# Side-chain swaps in an antibody against GrlR

The surface this antibody covers is a stretch of β-strands and adjoining loops, where acidic side chains lie among leucines, asparagines and arginines. It belongs to GrlR from Variovorax, a negative regulator of the type III secretion system. Every structure and binding outcome here comes from a computational prediction, and none has been measured.

Target sequence: MKNGIYESTFTTNVGNLGKGTILINRNLFVGADALHFYRGEIDRSDGELNVLMEVTRHNFAADSPLGRDPIFTLNWSGTSLGNETFKLSCEPAGSGVRIYASGTLLKAFE

Starting antibody Fv: VH: QITLKESGPTLVKPTQTLTLTCTFSGFSPETEVVRISWIRQPPGKALEWLALIDDDDDKYNNPSLKSRLTVTKDTSKNQVVLTMTNMDPVDTATYYCARTFAYYILFYWGQGTLVTVSS VL: DIQMTQSPSSLSTSVGDRVTITCRASQGINKRLAWYQQKPGKAPKLLIYEANLLRSGVASRFSGSGSGTDFTFTISSLQPEDVATYFCQQSLELPLTFGQGTKLEIK

Predicted structure:
């Protein structure tokens, strides 16, 4: 993945969960949306992406679609399409729902 | 393919200094963080973590070995170097380098090198 | 330092049997736990991380569970190639610490 700022859209098979902004620098990332901070690492092996993401809730004024825990971990798997886009999915533990993330580069770092 | 390989002497006399080199490939410092741990395993015994060098060259040594260990990194050579002073027969072990993923998970290991410390 | 206590230290069982190995941390580590397989003369191989996440390419007969201080590693149906020593490792803080290992053999 190119180093830069990405927009990620989060969906399920039944609806849109919202968007987040993600900064990727090499295999590290940080990001946020209206409810959560994200941080973690990307493992690339044989054209596959595996992402370990720590999620920290920063806004408790509204219910989170990701559950009630203030800090938890998600494992995403998927692919990059070139070096400017990604498609990932995960199933949060005990949720029974698969979440999809589609990301596109907004601004490359120089 | 990410690979790591340890190199250095296989026989060391008591009181000598051990220098081991970890050479890594299959990832670029421009595209991936370089974070390497050193781990050892005495024959038939548990693994013992020795040290970690982070991407920004921050270094962390196992407190039980603190002043004996030095770790350095040269990303232009794709190398991390462990130096361990005042070797003793109890330090006989297989020494591994490993690439750390997400906090402290050891995703990629070198094959290891057995270092024997004896007179 | 966080101490990891692994049980049993050795286990002998038959092909096709279910194998269970436990690991206990001396303090809460949430889900920051990894399981490794090590065959004689080889480096450890990561099987499971974050207590229950299977490393890509690892057979589905391997699984992990637990949180806090008590963790379980399971082989649902033992295969001949699973003969090895298995280690847990806490991945929460430095110094990293490992269980003493479980040597798995086939009767």
């Amino acid at each position: 993945m190119k180093n830069g700022i990405y927009e990620s859209t989060f969906t399920t098979n039944v609806g849109n969960l919202g968007k987040g902004t993600i900064l990727i620098n090499r295999n590290l990332f940080v990001g946020a949306d209206a409810l959560h901070f994200y941080r973690g690492e990307i493992d690339r092996s044989d054209g596959e992406l595996n992402v370990l993401m720590e999620v920290t809730r920063h806004n408790f004024a509204a219910d989170s679609p990701l559950g009630r825990d203030p800090i938890f971990t998600l494992n995403w798997s998927g692919t990059s399409l070139g070096n400017e886009t990604f498609k990932l999915s995960c199933e949060p533990a005990g949720s029974g729902v698969r979440i999809y993330a589609s990301g596109t580069l907004l601004k490359a770092f120089e | 393919q990410i690979t790591l390989k340890e190199s250095g002497p296989t026989l060391v006399k008591p009181t000598q200094t051990l220098t081991l080199t970890c050479t890594f490939s299959g990832f670029s410092p421009e595209t991936e963080v370089v974070r390497i741990s050193w781990i050892r395993q005495p024959p038939g015994k548990a693994l013992e973590w020795l040290a970690l060098i982070d991407d920004d060259d921050d270094k962390y040594n196992n407190p039980s070995l603190k002043s004996r260990l030095t770790v350095t990194k040269d990303t232009s050579k794709n190398q991390v170097v462990l130096t361990m002073t005042n070797m003793d027969p109890v330090d006989t072990a297989t020494y591994y380098c490993a690439r750390t993923f997400a906090y402290y998970i050891l995703f990629y290991w070198g094959q290891g090198t057995l270092v024997t410390v004896s007179s | 330092d966080i101490q990891m206590t692994q049980s049993p230290s050795s286990l002998s069982t038959s092909v096709g049997d279910r194998v269970t190995i436990t690991c206990r941390a001396s303090q809460g580590i949430n889900k920051r736990l990894a399981w490794y397989q090590q065959k004689p003369g080889k480096a450890p191989k990561l099987l499971i991380y974050e207590a229950n996440l299977l490393r890509s390419g690892v057979a589905s007969r391997f699984s992990g569970s637990g949180s806090g201080t008590d963790f379980t590693f399971t082989i649902s149906s033992l295969q001949p190639e699973d003969v090895a020593t298995y280690f847990c490792q806490q991945s929460l803080e430095l110094p990293l610490t490992f269980g003493q290992g479980t040597k798995l053999e086939i009767k």

Residues are numbered sequentially along each chain, not by an antibody scheme. Each step makes one swap in the incumbent, the best design so far, and is judged against it.

## Heavy-chain E30D

What happens when heavy-chain E30, in CDR-H1, is shortened to aspartate?

Computed binding stays about level, and the starting design remains the incumbent. The glutamate only grazes target N3 and R26, and the aspartate grazes R26 alone. Elsewhere, heavy-chain Y103 settles against target E54 and light-chain E50 gains a hydrogen bond to target T73, with no net benefit. Keeping the charge at so peripheral a position probably leaves little to change.

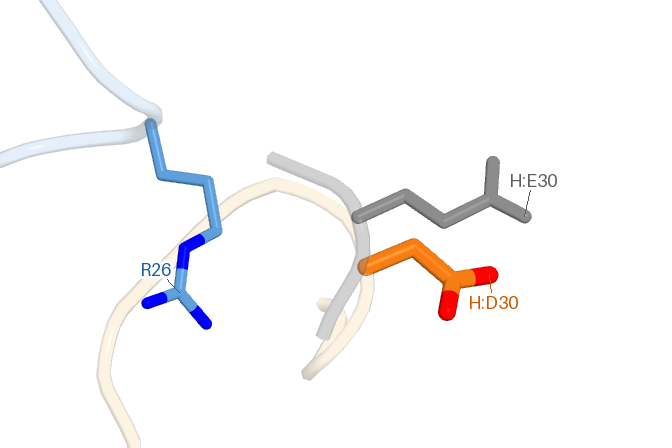
Heavy-chain E30D near target R26, with the old side chain in gray, the new one in orange and the target in blue. Each close-up shows one of several predicted models, with close polar atoms joined by dashes; the discussion ignores those that don't recur across predictions.

## Heavy-chain V33W

How does tryptophan fare in place of heavy-chain V33, also in CDR-H1?

It is predicted to destabilize the complex severely, so valine stays. V33 hydrogen-bonds through its backbone to target N27 and rests against target L28. With tryptophan, the prediction finds no reliable arrangement. The indole may be too bulky where the backbone approaches the target so closely.

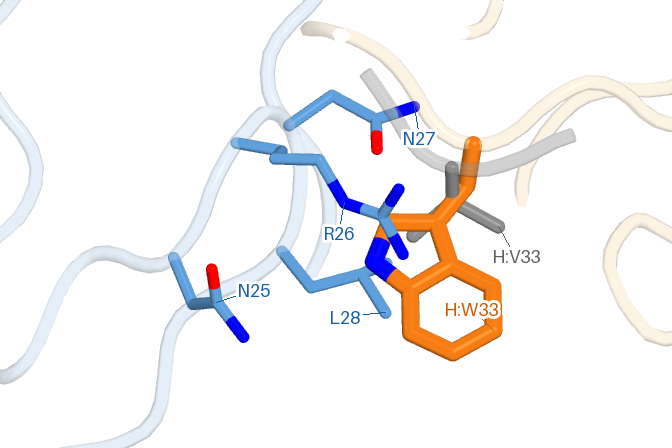
Heavy-chain V33W with target N25, R26, N27 and L28.

## Heavy-chain V33K

And if heavy-chain V33 becomes lysine?

This variant comes out far behind in the prediction and is dropped. No trustworthy geometry replaces valine's contacts with target N27 and L28. A long, charged chain is plausibly a poor neighbor for that leucine, and target R26 nearby carries the same charge.

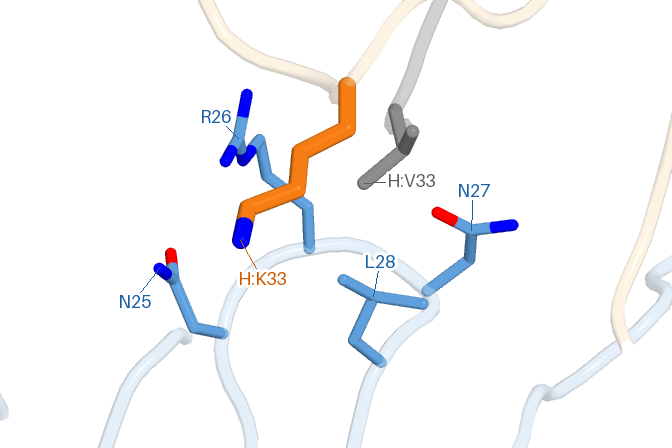
Heavy-chain V33K, laid onto the earlier design's pose, with target N25, R26, N27 and L28.

## Light-chain L53V

What does trimming light-chain L53, in CDR-L2, to valine do?

The modelled interaction gets stronger, and L53V joins the incumbent. Both side chains lie against target N75, and the salt bridge from light-chain R32 to target E54 is lost. The contacts do not explain the gain.

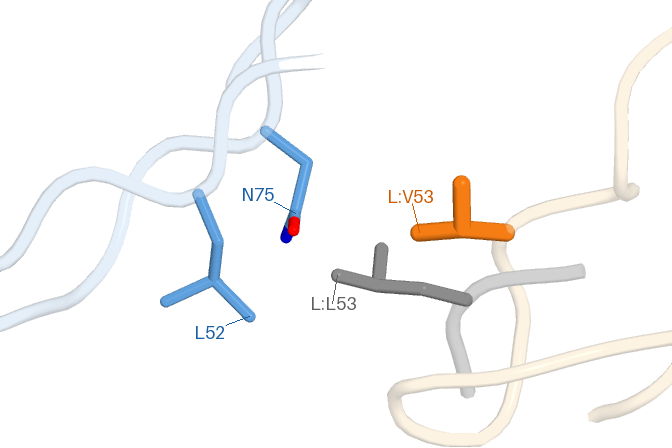
Light-chain L53V beside target L52 and N75.

## Heavy-chain F101L

In CDR-H3, what follows from swapping heavy-chain F101 for leucine?

Computed binding goes down, and phenylalanine is kept. Its ring spans target E41, I42, D43 and L52, whereas leucine reaches only D43. Heavy-chain Y103 also shifts, trading its hydrogen bond to the target E54 side chain for bonds to the backbone of M53 and E54 and contact with T73. Light-chain E50 loses touch with target L52. A broad, flat ring seems to cover these strands better than a branched aliphatic group.

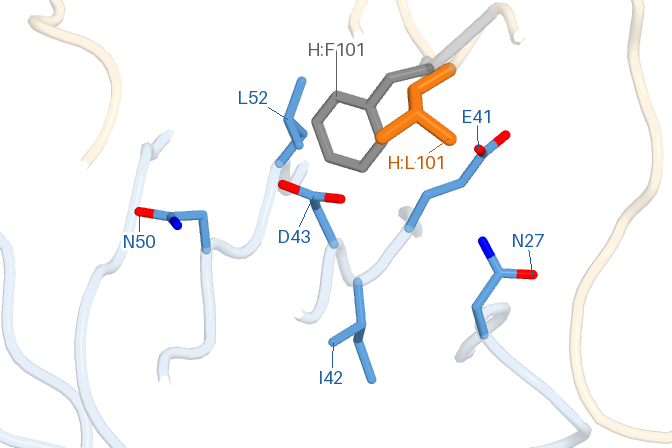
Heavy-chain F101L among target E41, I42, D43 and L52.

## Heavy-chain Y103V

How does the complex respond to valine in place of heavy-chain Y103, in CDR-H3?

The swap is computed to be strongly unfavorable and is set aside. Tyrosine leans on target L52 and hydrogen-bonds to target E54. Valine merely brushes target E41, and heavy-chain A102 loses its packing against that residue. The likely cause is that valine has neither the reach of the ring nor a hydroxyl to offer the carboxylate.

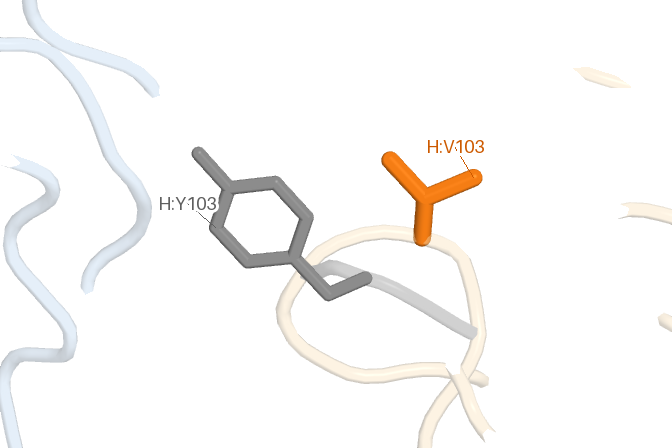
Heavy-chain Y103V, with the old binder laid onto the new pose and no target residue close enough to draw.

## Heavy-chain F101Y

What if heavy-chain F101 gains a hydroxyl and becomes tyrosine?

The modelled interaction gets much weaker, leaving the incumbent in place. Phenylalanine lies across target E41, I42, D43 and L52, but the tyrosine variant cannot be placed with confidence. One possibility is that the hydroxyl would be buried without room or a partner, though no dependable contacts are available to check this.

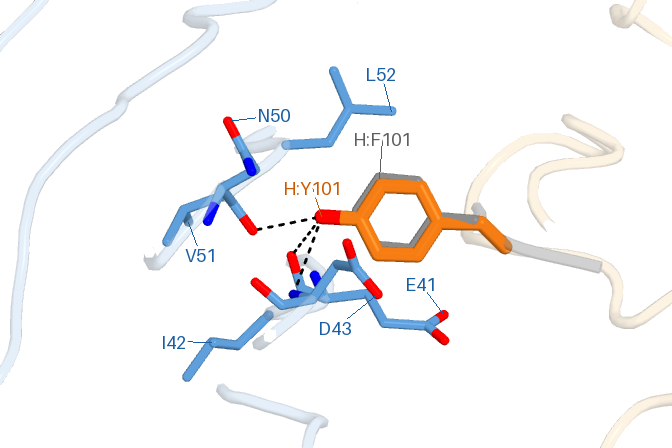
Heavy-chain F101Y with target E41 to D43 and N50 to L52.

## Heavy-chain F107K

What is the effect of replacing heavy-chain F107, in CDR-H3, with lysine?

Lysine is predicted to stabilize the complex, and it is carried forward alongside light-chain V53. Phenylalanine simply sits against target D43, while lysine keeps that contact and adds a salt bridge. Heavy-chain I2 also meets target S45, although heavy-chain F101 pulls away from target E41, I42 and L52. Pairing the carboxylate with a positive charge appears to outweigh the lost packing.

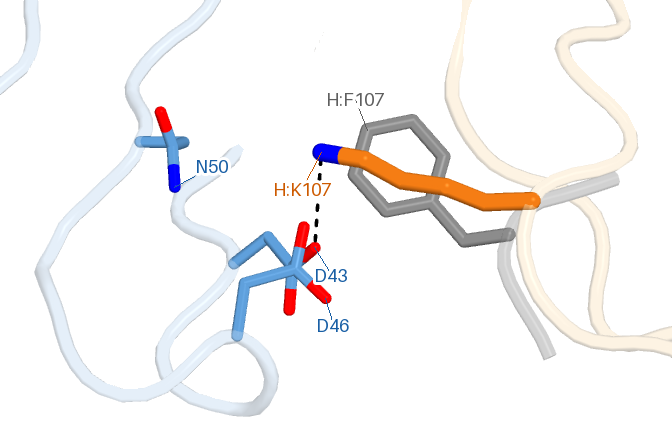
Heavy-chain F107K facing target D43, D46 and N50.

## Heavy-chain F101W

With that lysine present, how does tryptophan compare with heavy-chain F101?

It comes out ahead in the prediction, making this variant the incumbent. Phenylalanine at this point touches only target D43. Tryptophan covers target E41, I42, D43, N50, V51 and L52, and hydrogen-bonds to the I42 backbone. An indole offers a wider face and an NH donor, which probably suit these strands.

Other contacts may contribute: heavy-chain A102 reaches target L52, heavy-chain K107 adds a salt bridge to target D46, and light-chain R32 hydrogen-bonds to target T73.

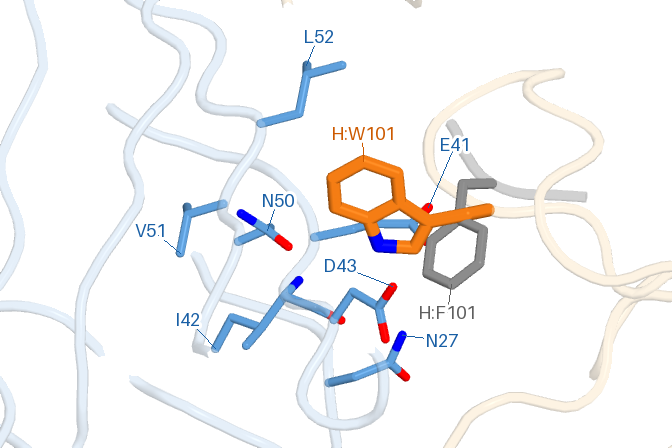
Heavy-chain F101W with target E41 to D43 and N50 to L52.

## Heavy-chain T100V

Next door in CDR-H3, what comes of changing heavy-chain T100 to valine?

The swap is computed to be roughly neutral, so threonine stays. Neither residue makes lasting contact with the target. Their shapes are similar, and the hydroxyl seems to matter little here.

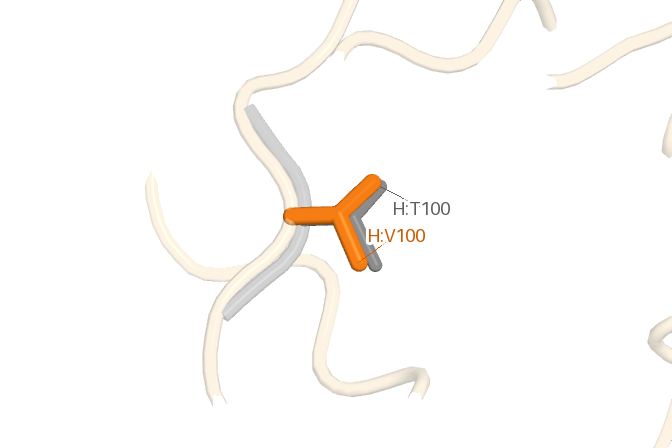
Heavy-chain T100V, with no target residue near enough to draw.

## Heavy-chain D58N

What happens when heavy-chain D58, in CDR-H2, becomes an uncharged asparagine?

The prediction puts the two designs about even, and the incumbent stands. Removing a negative charge might seem useful against an acidic surface, but neither side chain steadily engages the target. This charge is probably too remote to count for much.

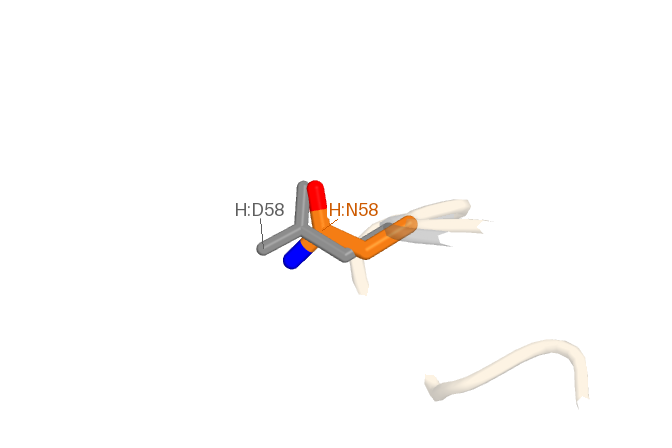
Heavy-chain D58N, with no target residue within drawing range.

## Heavy-chain K107N

How does asparagine do in place of heavy-chain K107?

Computed binding goes down sharply, and lysine is retained. Its salt bridges to target D43 and D46 give way to a glancing contact with D43. Heavy-chain Y108 also loses its hydrogen bond and packing with D43, and heavy-chain I2 leaves target S45. Heavy-chain R99 forms a salt bridge to D43, but that apparently cannot make up for a short, neutral side chain at 107.

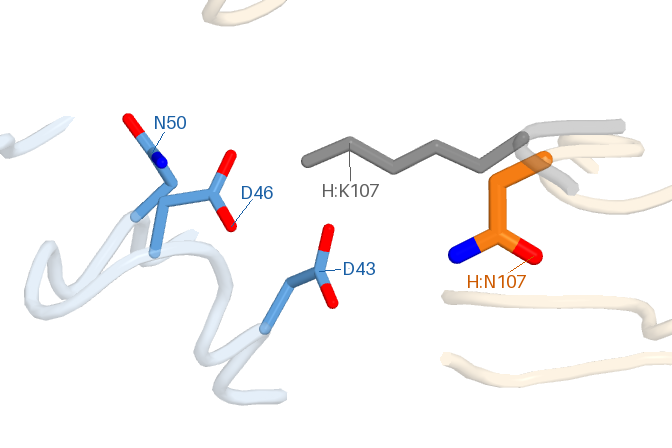
Heavy-chain K107N near target D43, D46 and N50.

## Heavy-chain K107H

What about swapping heavy-chain K107 for histidine?

The modelled interaction gets weaker, so the incumbent is unchanged. Histidine touches target D43 and hydrogen-bonds to it, but lysine's salt bridges to D43 and D46 are gone. Packing is also lost between heavy-chain I2 and target S45, heavy-chain Y108 and target D43, and light-chain R55 and target D46. Histidine is mostly uncharged at neutral pH, and its hydrogen bond may be why it costs less than asparagine.

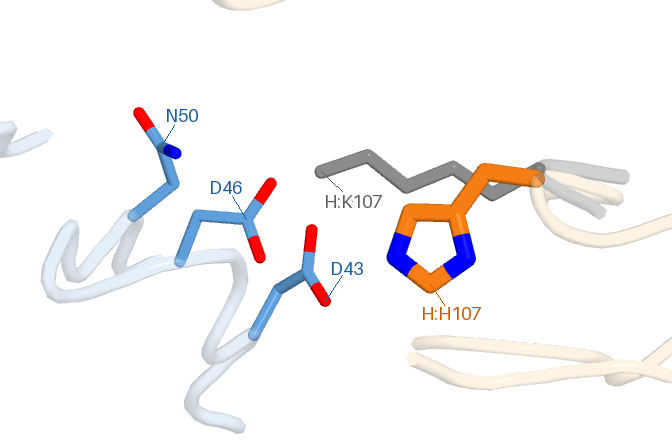
Heavy-chain K107H beside target D43, D46 and N50.

## Heavy-chain R35L

Back in CDR-H1, what does leucine do in place of heavy-chain R35?

It is predicted to destabilize the complex greatly and is not adopted. Arginine forms a salt bridge with target E41, while leucine finds no consistent partner. Heavy-chain E32 also loses its contacts with target N27 and R44, and heavy-chain W101 loses its bond to the target I42 backbone. A new hydrogen bond from heavy-chain Y108 to target D46 does not compensate. The arginine's charge pair may help hold the surrounding loops in position.

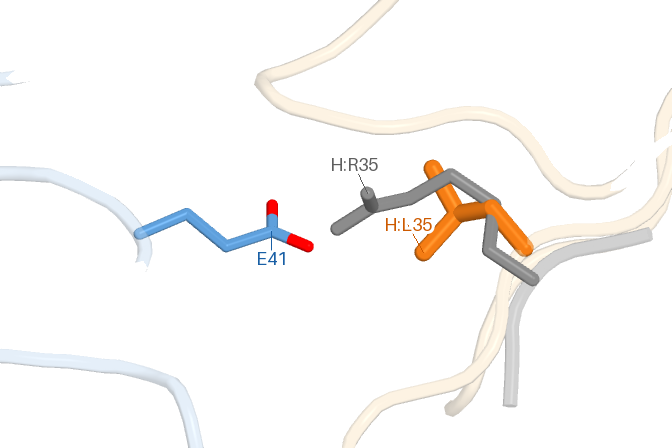
Heavy-chain R35L with target E41.

## Heavy-chain K107Y

Where does tyrosine rank against heavy-chain K107?

It comes out far behind in the prediction, and lysine stays. Tyrosine rests on target D43 without replacing the salt bridges to D43 and D46. Heavy-chain E32 loses its salt bridge to target R44, and light-chain R55 its packing against target D46. Together with the other variants here, this suggests that bulk and polarity are no substitute for a positive charge on a long chain.

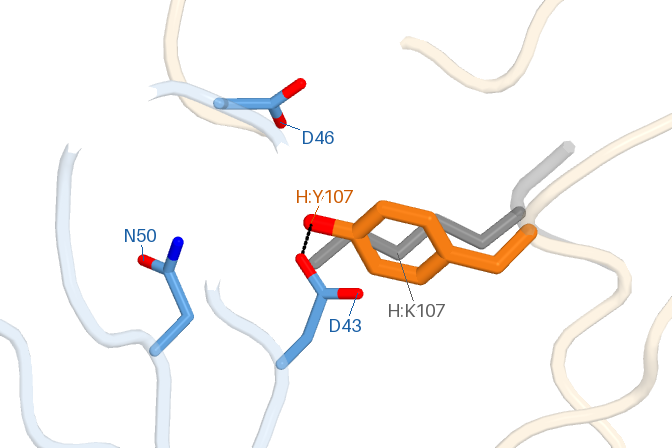
Heavy-chain K107Y with target D43, D46 and N50.

## Heavy-chain V33T

What results from exchanging heavy-chain V33 for threonine?

Computed binding is essentially unchanged, and valine is kept. Threonine preserves the backbone hydrogen bond to target N27 and the contact with target L28. It adds packing and a further hydrogen bond with N27, while heavy-chain E32 loses contact with that residue. Compared with tryptophan and lysine, this points to compact shape mattering more than strict hydrophobicity.

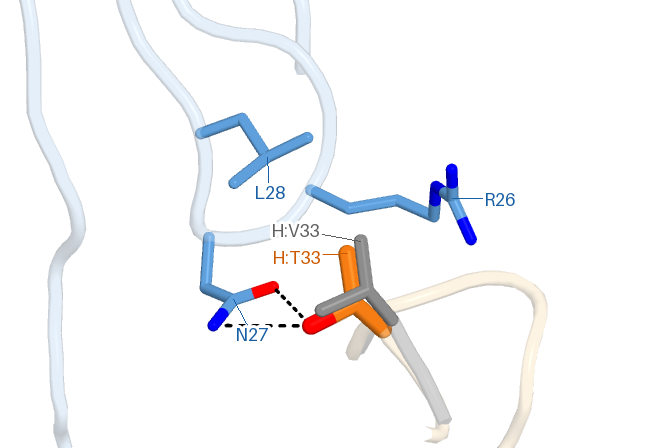
Heavy-chain V33T beside target R26, N27 and L28.

## Light-chain L53V with heavy-chain F101W and F107K

The best design overall carries these three swaps. It comes out far ahead of the start in the prediction, and its interface is modelled with confidence.

Final sequence: VH: QITLKESGPTLVKPTQTLTLTCTFSGFSPETEVVRISWIRQPPGKALEWLALIDDDDDKYNNPSLKSRLTVTKDTSKNQVVLTMTNMDPVDTATYYCARTWAYYILKYWGQGTLVTVSS VL: DIQMTQSPSSLSTSVGDRVTITCRASQGINKRLAWYQQKPGKAPKLLIYEANVLRSGVASRFSGSGSGTDFTFTISSLQPEDVATYFCQQSLELPLTFGQGTKLEIK

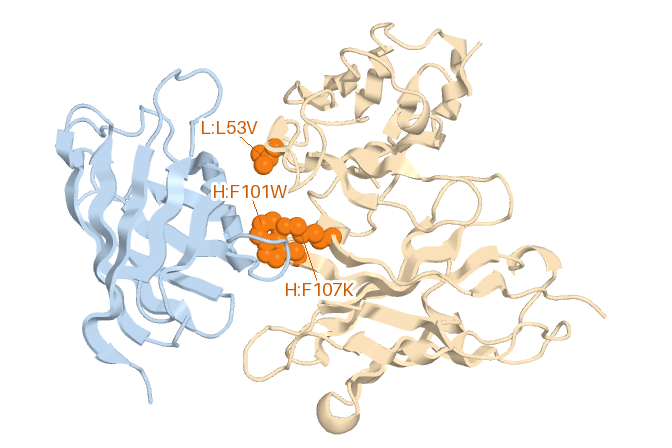
The whole final complex, with the target in pale blue, the binder in pale orange and the side chains that differ from the start as orange spheres.

## What GrlR wants from a binder

The predictions favor positive charges placed directly against the target's acids: heavy-chain R35 at target E41, and heavy-chain K107 at target D43 and D46. Across the strands they favor particular aromatics. Heavy-chain W101 covers the surface from target E41 to D43 and N50 to L52 while bonding to the backbone, and heavy-chain Y103 combines contact with target L52 and a hydrogen bond to target E54.

Beside target N27 and L28, they favor a compact, β-branched valine or threonine at heavy-chain 33. Valine is also preferred to leucine at light-chain 53, for unclear reasons. Conservative swaps at heavy-chain 30, 58 and 100, which make little or no contact, have little computed effect.

To preserve predicted binding, avoid long or bulky side chains at heavy-chain 33, loss of the positive charge at heavy-chain 35 or 107, and smaller aliphatic residues at heavy-chain 101 or 103. Aromatics should not be treated as interchangeable either: at heavy-chain 101, the predictions favor tryptophan over phenylalanine, and phenylalanine strongly over tyrosine.